# Reshaping a minibinder against a Spiroplasma SnoaL-like protein

The target was a SnoaL-like domain-containing protein from Spiroplasma. Its site was a largely helical surface of aromatic and aliphatic side chains, bordered by charged residues.

Target sequence: MQDKKVISNFYEAFKVGDYKKMVSIYSPKVKFQDPTFGELNYEEVKAMWTMLVSTRETSKFEVNFTVEEKNERIVVIWKATYLFSPNKRRVVNIVTSKMETENGLIIKHVDSFNFKRWAKQAVGFAGALFGNAKWFQNKVKSGAREKLFAYMEQTKAV

Starting 65-residue minibinder: MKKLKLTDEERDKKYAKALVEAFKDLKNDPNITDEEFKDEVDSFEAAMGKSGKEVIEEVKKMIKQ

Predicted complex (target, then binder):
Amino acid sequence: MQDKKVISNFYEAFKVGDYKKMVSIYSPKVKFQDPTFGELNYEEVKAMWTMLVSTRETSKFEVNFTVEEKNERIVVIWKATYLFSPNKRRVVNIVTSKMETENGLIIKHVDSFNFKRWAKQAVGFAGALFGNAKWFQNKVKSGAREKLFAYMEQTKAV
Amino acid sequence: MKKLKLTDEERDKKYAKALVEAFKDLKNDPNITDEEFKDEVDSFEAAMGKSGKEVIEEVKKMIKQ
Repeated sequence: MQDKKVISNFYEAFKVGDYKKMVSIYSPKVKFQDPTFGELNYEEVKAMWTMLVSTRETSKFEVNFTVEEKNERIVVIWKATYLFSPNKRRVVNIVTSKMETENGLIIKHVDSFNFKRWAKQAVGFAGALFGNAKWFQNKVKSGAREKLFAYMEQTKAV
Repeated sequence: MKKLKLTDEERDKKYAKALVEAFKDLKNDPNITDEEFKDEVDSFEAAMGKSGKEVIEEVKKMIKQ
């Protein structure tokens, strides 16, 4: 019950673009993973959500979600509609999040989605052709991580 | 003949060549406009960044003119 509420609060914040609320729910020991950014630590996952949400085209951004508890596990199915920068391709991505909490904070967050389906939308014809190839996925991951780390350098506070 | 294990550099070169050829075929597709082709190149660049540099340099030559 408490875990389900904590996780719902994260995605409610996501839905309205409150990235400061989202990142406040992470534990400093969080382990995060998704197909696009790979494995991220606490500072990196906070920066990732901040970057993705704060730079969104608000009128083109929509998130809907459901939280389920099955076999003592919390699973979230969420759909994000957004423009993939910089060429503004429209993406509708359907993501499954498996999350674990401890003391009201998220300690594990693993996202999964159909990578080729996402890549067809975000990258285009190259994604349609090569989206299932591990080499291609690794290159996309490298590109995404490059953008994240550059963002962190540019916005690093004193 | 035994299947050879490719190094990371050899694999990257093979995939880069495959991507360049795929973009060349797209450019030559009579149903694809120059604007549509440019959009595909721009989308690829947006996603890949430096990791796609070699491919991007080659396919951008196909855009100019």

Binder helix 1 lay along the target's Phe125, Phe130 and Trp135, helix 2 stretched from target Arg89 to Val140, and helix 3 met target Lys139 and Glu146. Each trial changed the parent, the best design so far. All structures and shifts in binding were computed, and none was confirmed by measurement.

## The polar rim and the hydrophobic centre

The first trial made the binder change Lys50Asn in helix 3, where lysine rested against target Glu146 and formed a backbone hydrogen bond with it. Predicted binding was essentially unchanged, and the parent stayed. Asparagine only grazed Glu146, suggesting that this contact contributed little.

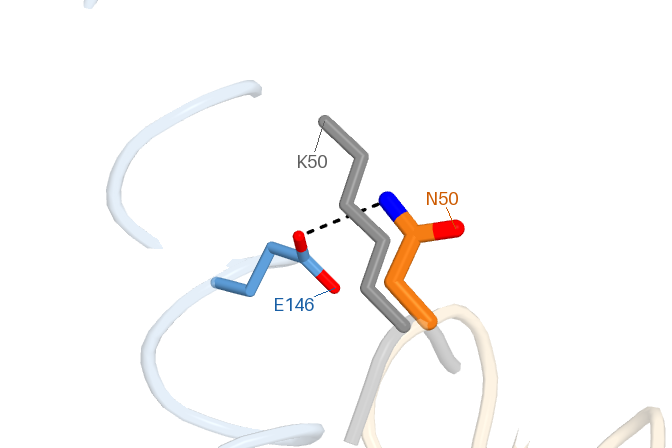
Lys50Asn beside target Glu146, with the old side chain gray, the new one orange and target residues blue. Dashes in these pictures mark polar contacts in a single prediction; only those that persist from model to model count as bonds in the text.

Next came Tyr15Phe, Leu19Tyr and Ser43Thr. On the target, the tyrosine had touched Trp135, the leucine Phe130 and Trp135, and the serine Val123 and its hydrogen-bond partner Arg89. The combination was predicted to impair binding severely. No reliable placement emerged, leaving the cause unresolved.

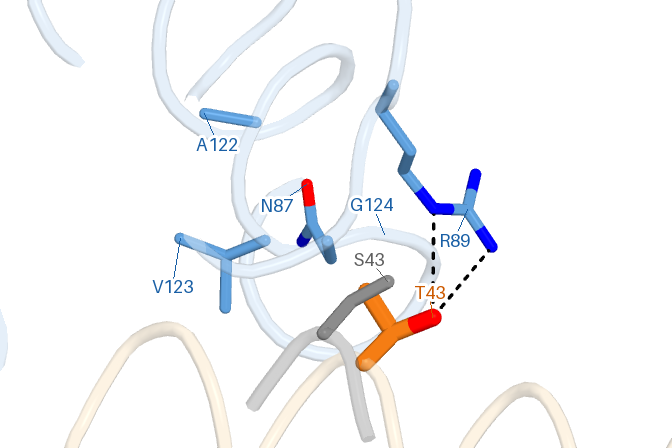
Ser43Thr near target Asn87, Arg89 and Val123.

Met48Glu replaced a helix 2 methionine nestled against target Phe136, Lys139 and Val140. This change was predicted to impair binding greatly. The binder could not be placed with confidence, probably because burying a carboxylate among hydrophobic groups is costly, even near a lysine.

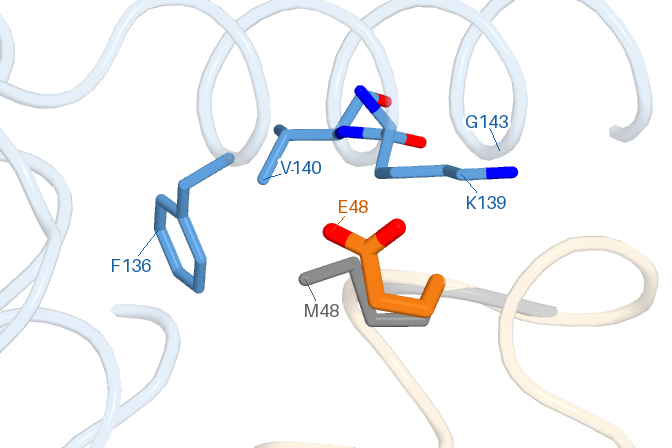
Met48Glu laid onto the parent's pose, with target Phe136, Lys139 and Val140.

Ser43Arg exchanged the serine beside target Arg89 and Val123 for a long, positive side chain. It was predicted to impair binding. Arginine kept both neighbours, and new packing appeared elsewhere, but binder Glu40 lost its salt bridge to Arg89. Crowding like charges together plausibly disturbed this polar cluster.

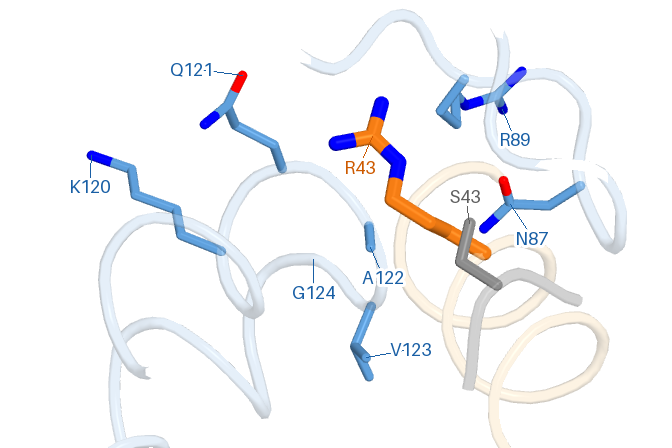
Ser43Arg with target Asn87, Arg89 and Val123.

Phe23Leu, Asp39Trp and Ser43Phe altered, respectively, a ring against target Phe125 and Ala126, a salt bridge to target Arg89, and a hydrogen bond to that arginine. Together they were predicted to impair binding sharply. With no trustworthy pose, the removal of Arg89's polar partners was only one possible explanation.

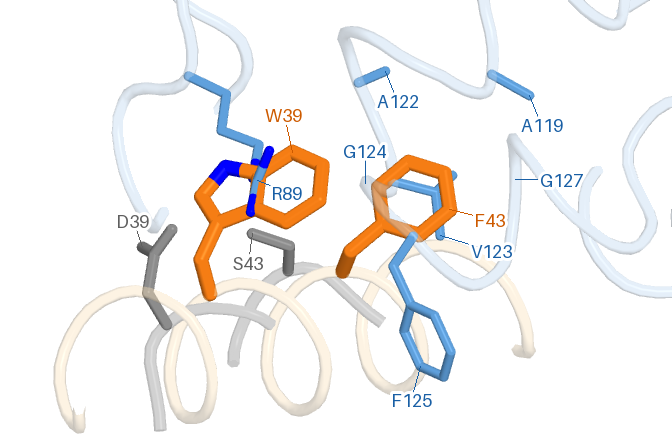
Ser43Phe and Asp39Trp laid onto the parent's pose, near target Arg89, Val123 and Phe125.

Another trial combined Tyr15Ile, Ala47Ile and Ser51Glu. The tyrosine had contacted target Trp135 and the alanine target Phe84 and Val123, while the serine hydrogen-bonded to the backbone of target Lys139. A large impairment of binding was predicted. Binder Ile15 still met Trp135, Ile47 added target Val140, and Glu51 formed a salt bridge to Lys139 while binder Asp12 lost its own. The acids may have competed, but no change was tested alone.

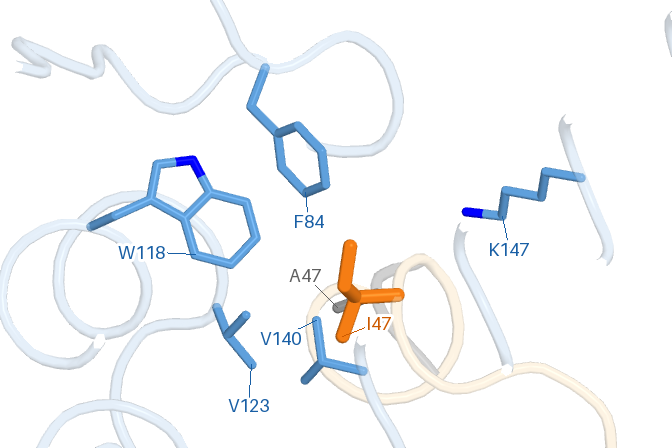
Ala47Ile among target Phe84, Val123 and Val140.

Lys50Tyr revisited the lysine lying against target Glu146. Computed binding held roughly level, so the parent remained. Like asparagine, tyrosine scarcely reached the glutamate, consistent with a tolerant edge position.

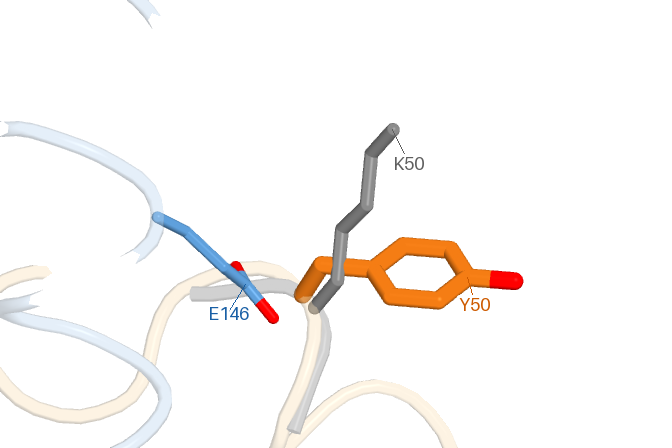
Lys50Tyr beside target Glu146.

## The aromatic face

Leu19Val, Met48Phe and Lys50Asn were tried together. The leucine had touched target Phe130 and Trp135, the methionine target Phe136, Lys139 and Val140, and the lysine target Glu146. This set was predicted to improve binding and became the parent. Binder Val19 kept the leucine's partners, Phe48 added Trp135 to the methionine's, Asn50 retained the backbone hydrogen bond, and Ala18 now reached Phe130. Fuller aromatic packing may have helped. Lys50Asn alone had been neutral, but the contributions of the other changes could not be separated.

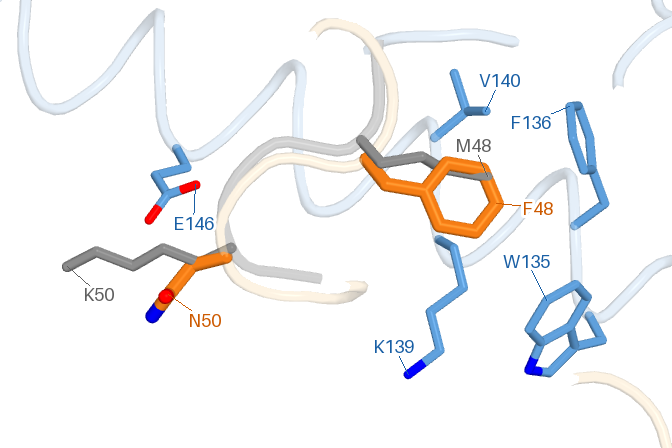
Met48Phe and Lys50Asn with target Trp135, Phe136, Lys139, Val140 and Glu146.

Ala22Pro changed a helix 1 alanine tucked against target Phe125 and Phe130. It was predicted to impair binding strongly. Proline traded Phe130 for target Leu129, binder Ala18 also left Phe130, and hydrogen bonds to target Trp135 and Asn87 disappeared. Lacking a backbone amide hydrogen, proline probably distorted the helix.

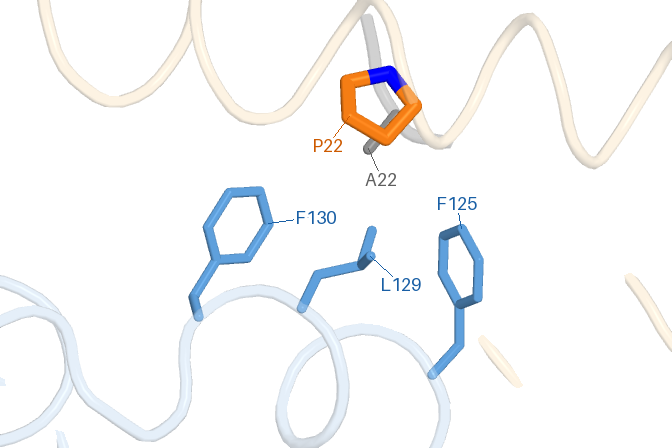
Ala22Pro near target Phe125, Leu129 and Phe130.

Phe48His swapped the ring contacting target Trp135, Phe136, Lys139 and Val140 for a smaller, more polar one. The prediction was for greatly impaired binding. Histidine lost Trp135 while retaining the others. Taken with the glutamate result, this suggested that the patch needed a substantial nonpolar partner.

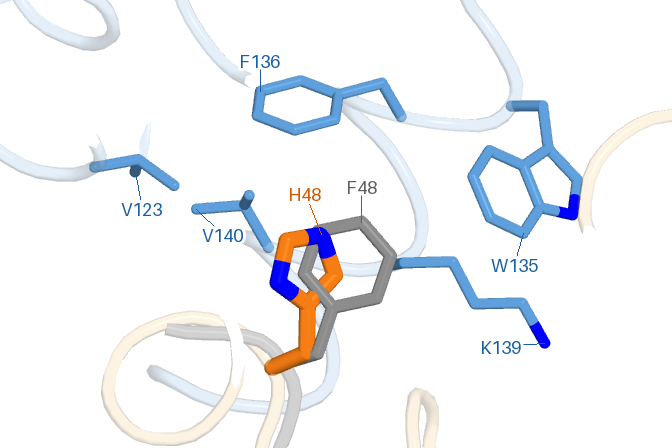
Phe48His among target Trp135, Phe136, Lys139 and Val140.

In helix 2, Phe44Leu replaced a ring resting on target Ala126. The change was predicted to improve binding and was carried forward. Leucine only brushed target Val123, Ala126 and Phe136, and binder Ser43 stopped packing against target Arg89. These contacts did not explain the gain, though a smaller residue may have eased crowding.

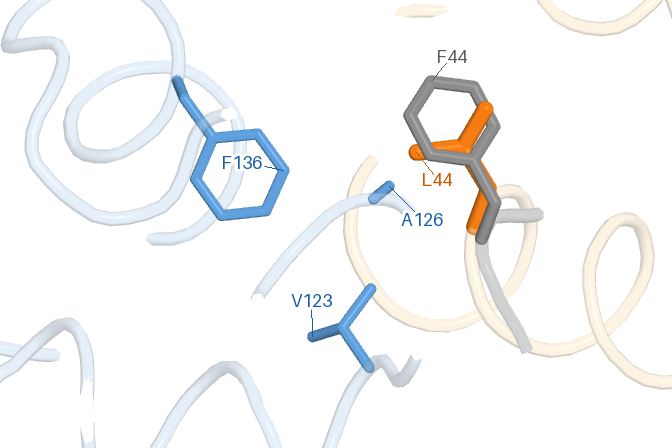
Phe44Leu with target Val123, Ala126 and Phe136.

## Along binder helices 1 and 2

Ser43Ala removed the hydroxyl that hydrogen-bonded to target Arg89. Binding was predicted to stay about the same, and serine was kept. Alanine preserved the contact with target Val123, so the hydrogen bond appeared dispensable.

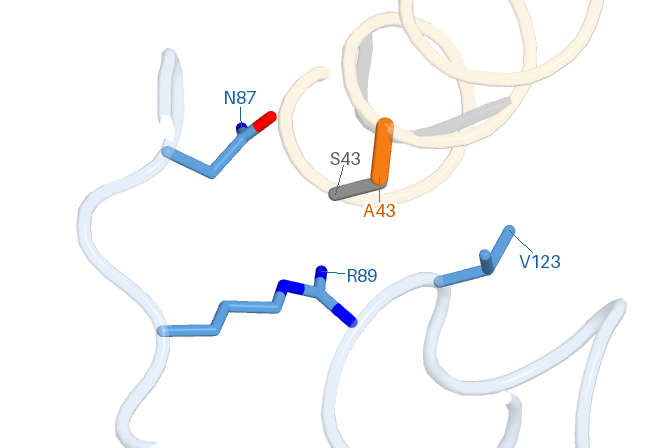
Ala43, from Ser43Ala, beside target Asn87, Arg89 and Val123.

Ala18Lys lengthened a side chain touching target Phe130. It made little difference to predicted binding and was not adopted. Lysine maintained the contact, perhaps through its hydrocarbon stem while its charge faced water.

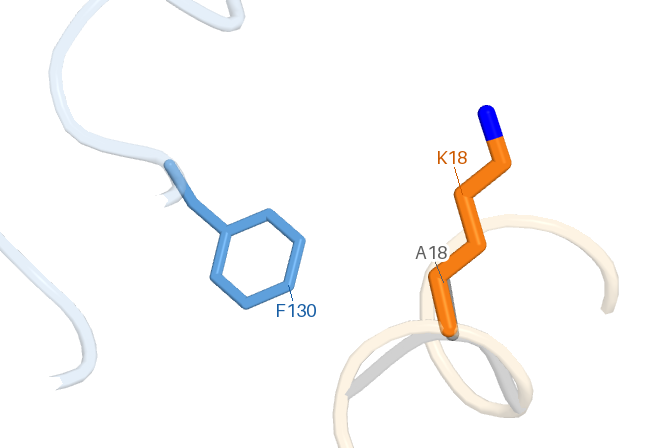
Ala18Lys against target Phe130.

Phe23Tyr, Leu44Pro and Ala46Ser followed as a set. The phenylalanine had leaned on target Phe125 and Ala126, the leucine had skimmed target Val123, Ala126 and Phe136, and the alanine had met target Pro86 and made a backbone hydrogen bond to Lys147. These changes were predicted to impair binding drastically. The binder adopted a different pose, with Tyr23 just reaching target Ile94 and neither Pro44 nor Ser46 making lasting contact. Proline within helix 2 was a plausible but unproven cause.

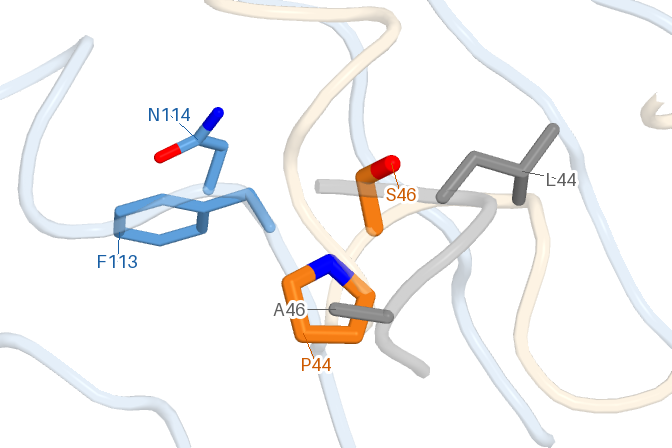
Ala46Ser and Leu44Pro with target Phe113 and Asn114, the parent overlaid on the variant's pose.

Ala22Pro was then tried in the parent carrying Leu44, where the alanine still touched target Phe125 and Phe130. It was again predicted to impair binding, though by a smaller margin. Proline once more exchanged Phe130 for target Leu129, and hydrogen bonds to target Trp135 and Lys147 were lost, consistent with a distorted helix shifting distant contacts.

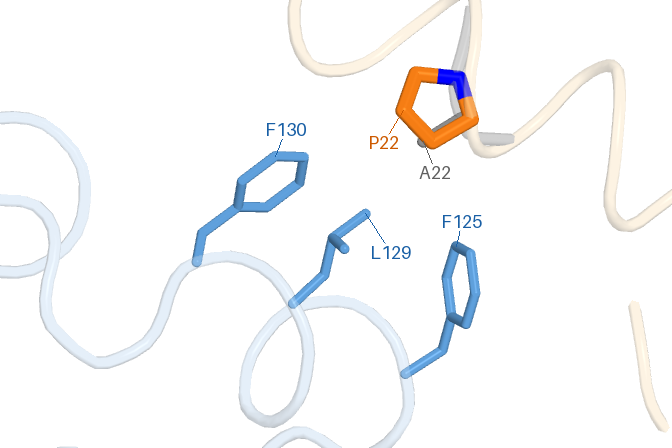
Ala22Pro alongside target Phe125, Leu129 and Phe130.

Arg11Leu altered a helix 1 residue with no persistent target partner. Predicted binding hardly moved, and the parent stood. Leucine found no partner either, and binder Asn50 lost contacts with target Glu146, again suggesting that they mattered little.

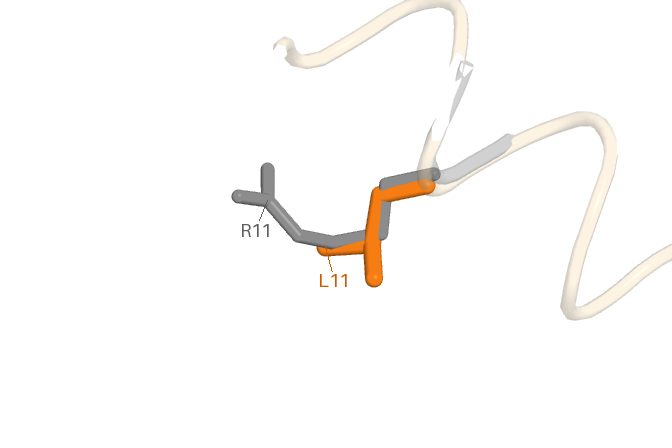
Arg11Leu, with no target residue close enough to draw.

Ser43Tyr put a phenol ring in place of the serine adjoining target Arg89 and Val123. The substitution was predicted to impair binding. Tyrosine hydrogen-bonded to Arg89 and also packed against target Asn87, but binder Asp39 lost its salt bridge to Arg89. As with arginine, bulk here seemed to displace a neighbouring charge pair.

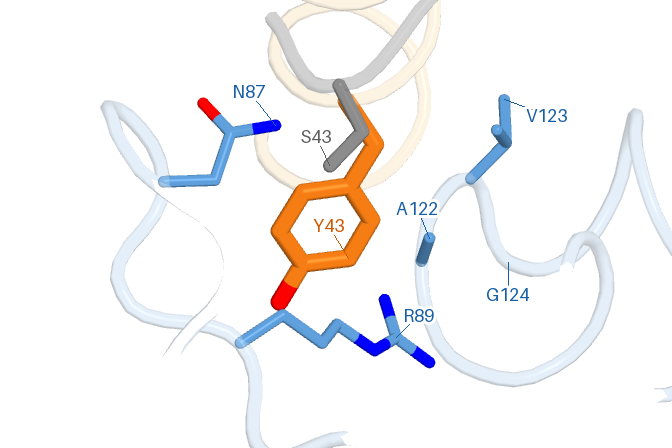
Ser43Tyr near target Asn87, Arg89 and Val123.

Ala47Phe enlarged an alanine that touched target Val123 in this parent. Modelled binding remained about level, so alanine stayed. The ring reached target Phe84, Trp118, Ala122, Val123 and Val140, while binder Ser43 switched its hydrogen bonding from target Arg89 to Asn87 and the Val123 backbone. Binder Asp39 lost its bond to Asn87. This rearrangement may have offset the extra packing.

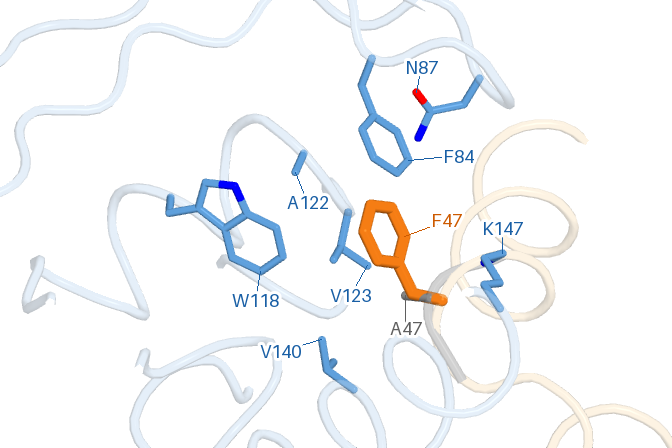
Ala47Phe among target Phe84, Trp118, Ala122, Val123 and Val140.

## The interface as a whole

The best design carried Leu19Val, Phe44Leu, Met48Phe and Lys50Asn, which together were predicted to improve binding greatly over the start.

Final sequence: MKKLKLTDEERDKKYAKAVVEAFKDLKNDPNITDEEFKDEVDSLEAAFGNSGKEVIEEVKKMIKQ

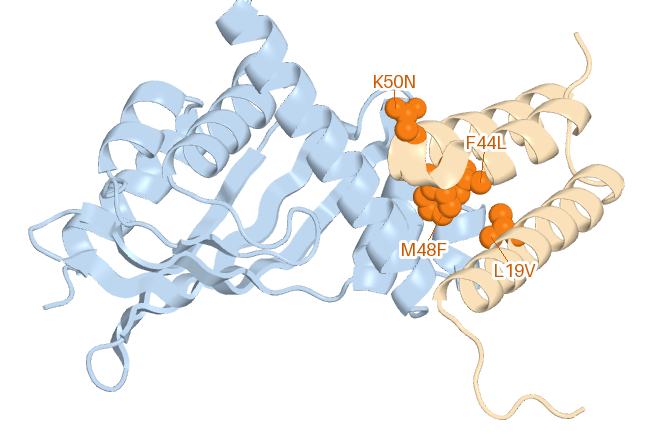
The final complex, with the target pale blue, the binder pale orange and side chains differing from the start as orange spheres.

The predictions favored a large nonpolar residue at binder position 48, facing target Trp135, Phe136 and Val140, and leucine over phenylalanine at position 44. In the preferred design, binder Tyr15, Val19, Ala22, Phe23 and Leu26 covered the target's aromatic face, although their individual contributions were mostly untested. Around this centre, binder Asp12 paired with target Lys139, and binder Asp39 and Glu40 with target Arg89, beside a small serine or alanine at binder position 43.

Binder positions 11, 18 and 50 tolerated the replacements tried, and position 47 accepted phenylalanine without predicted gain. The predictions favored avoiding polar or charged residues at 48, bulk at 43, and proline within the contacting helices.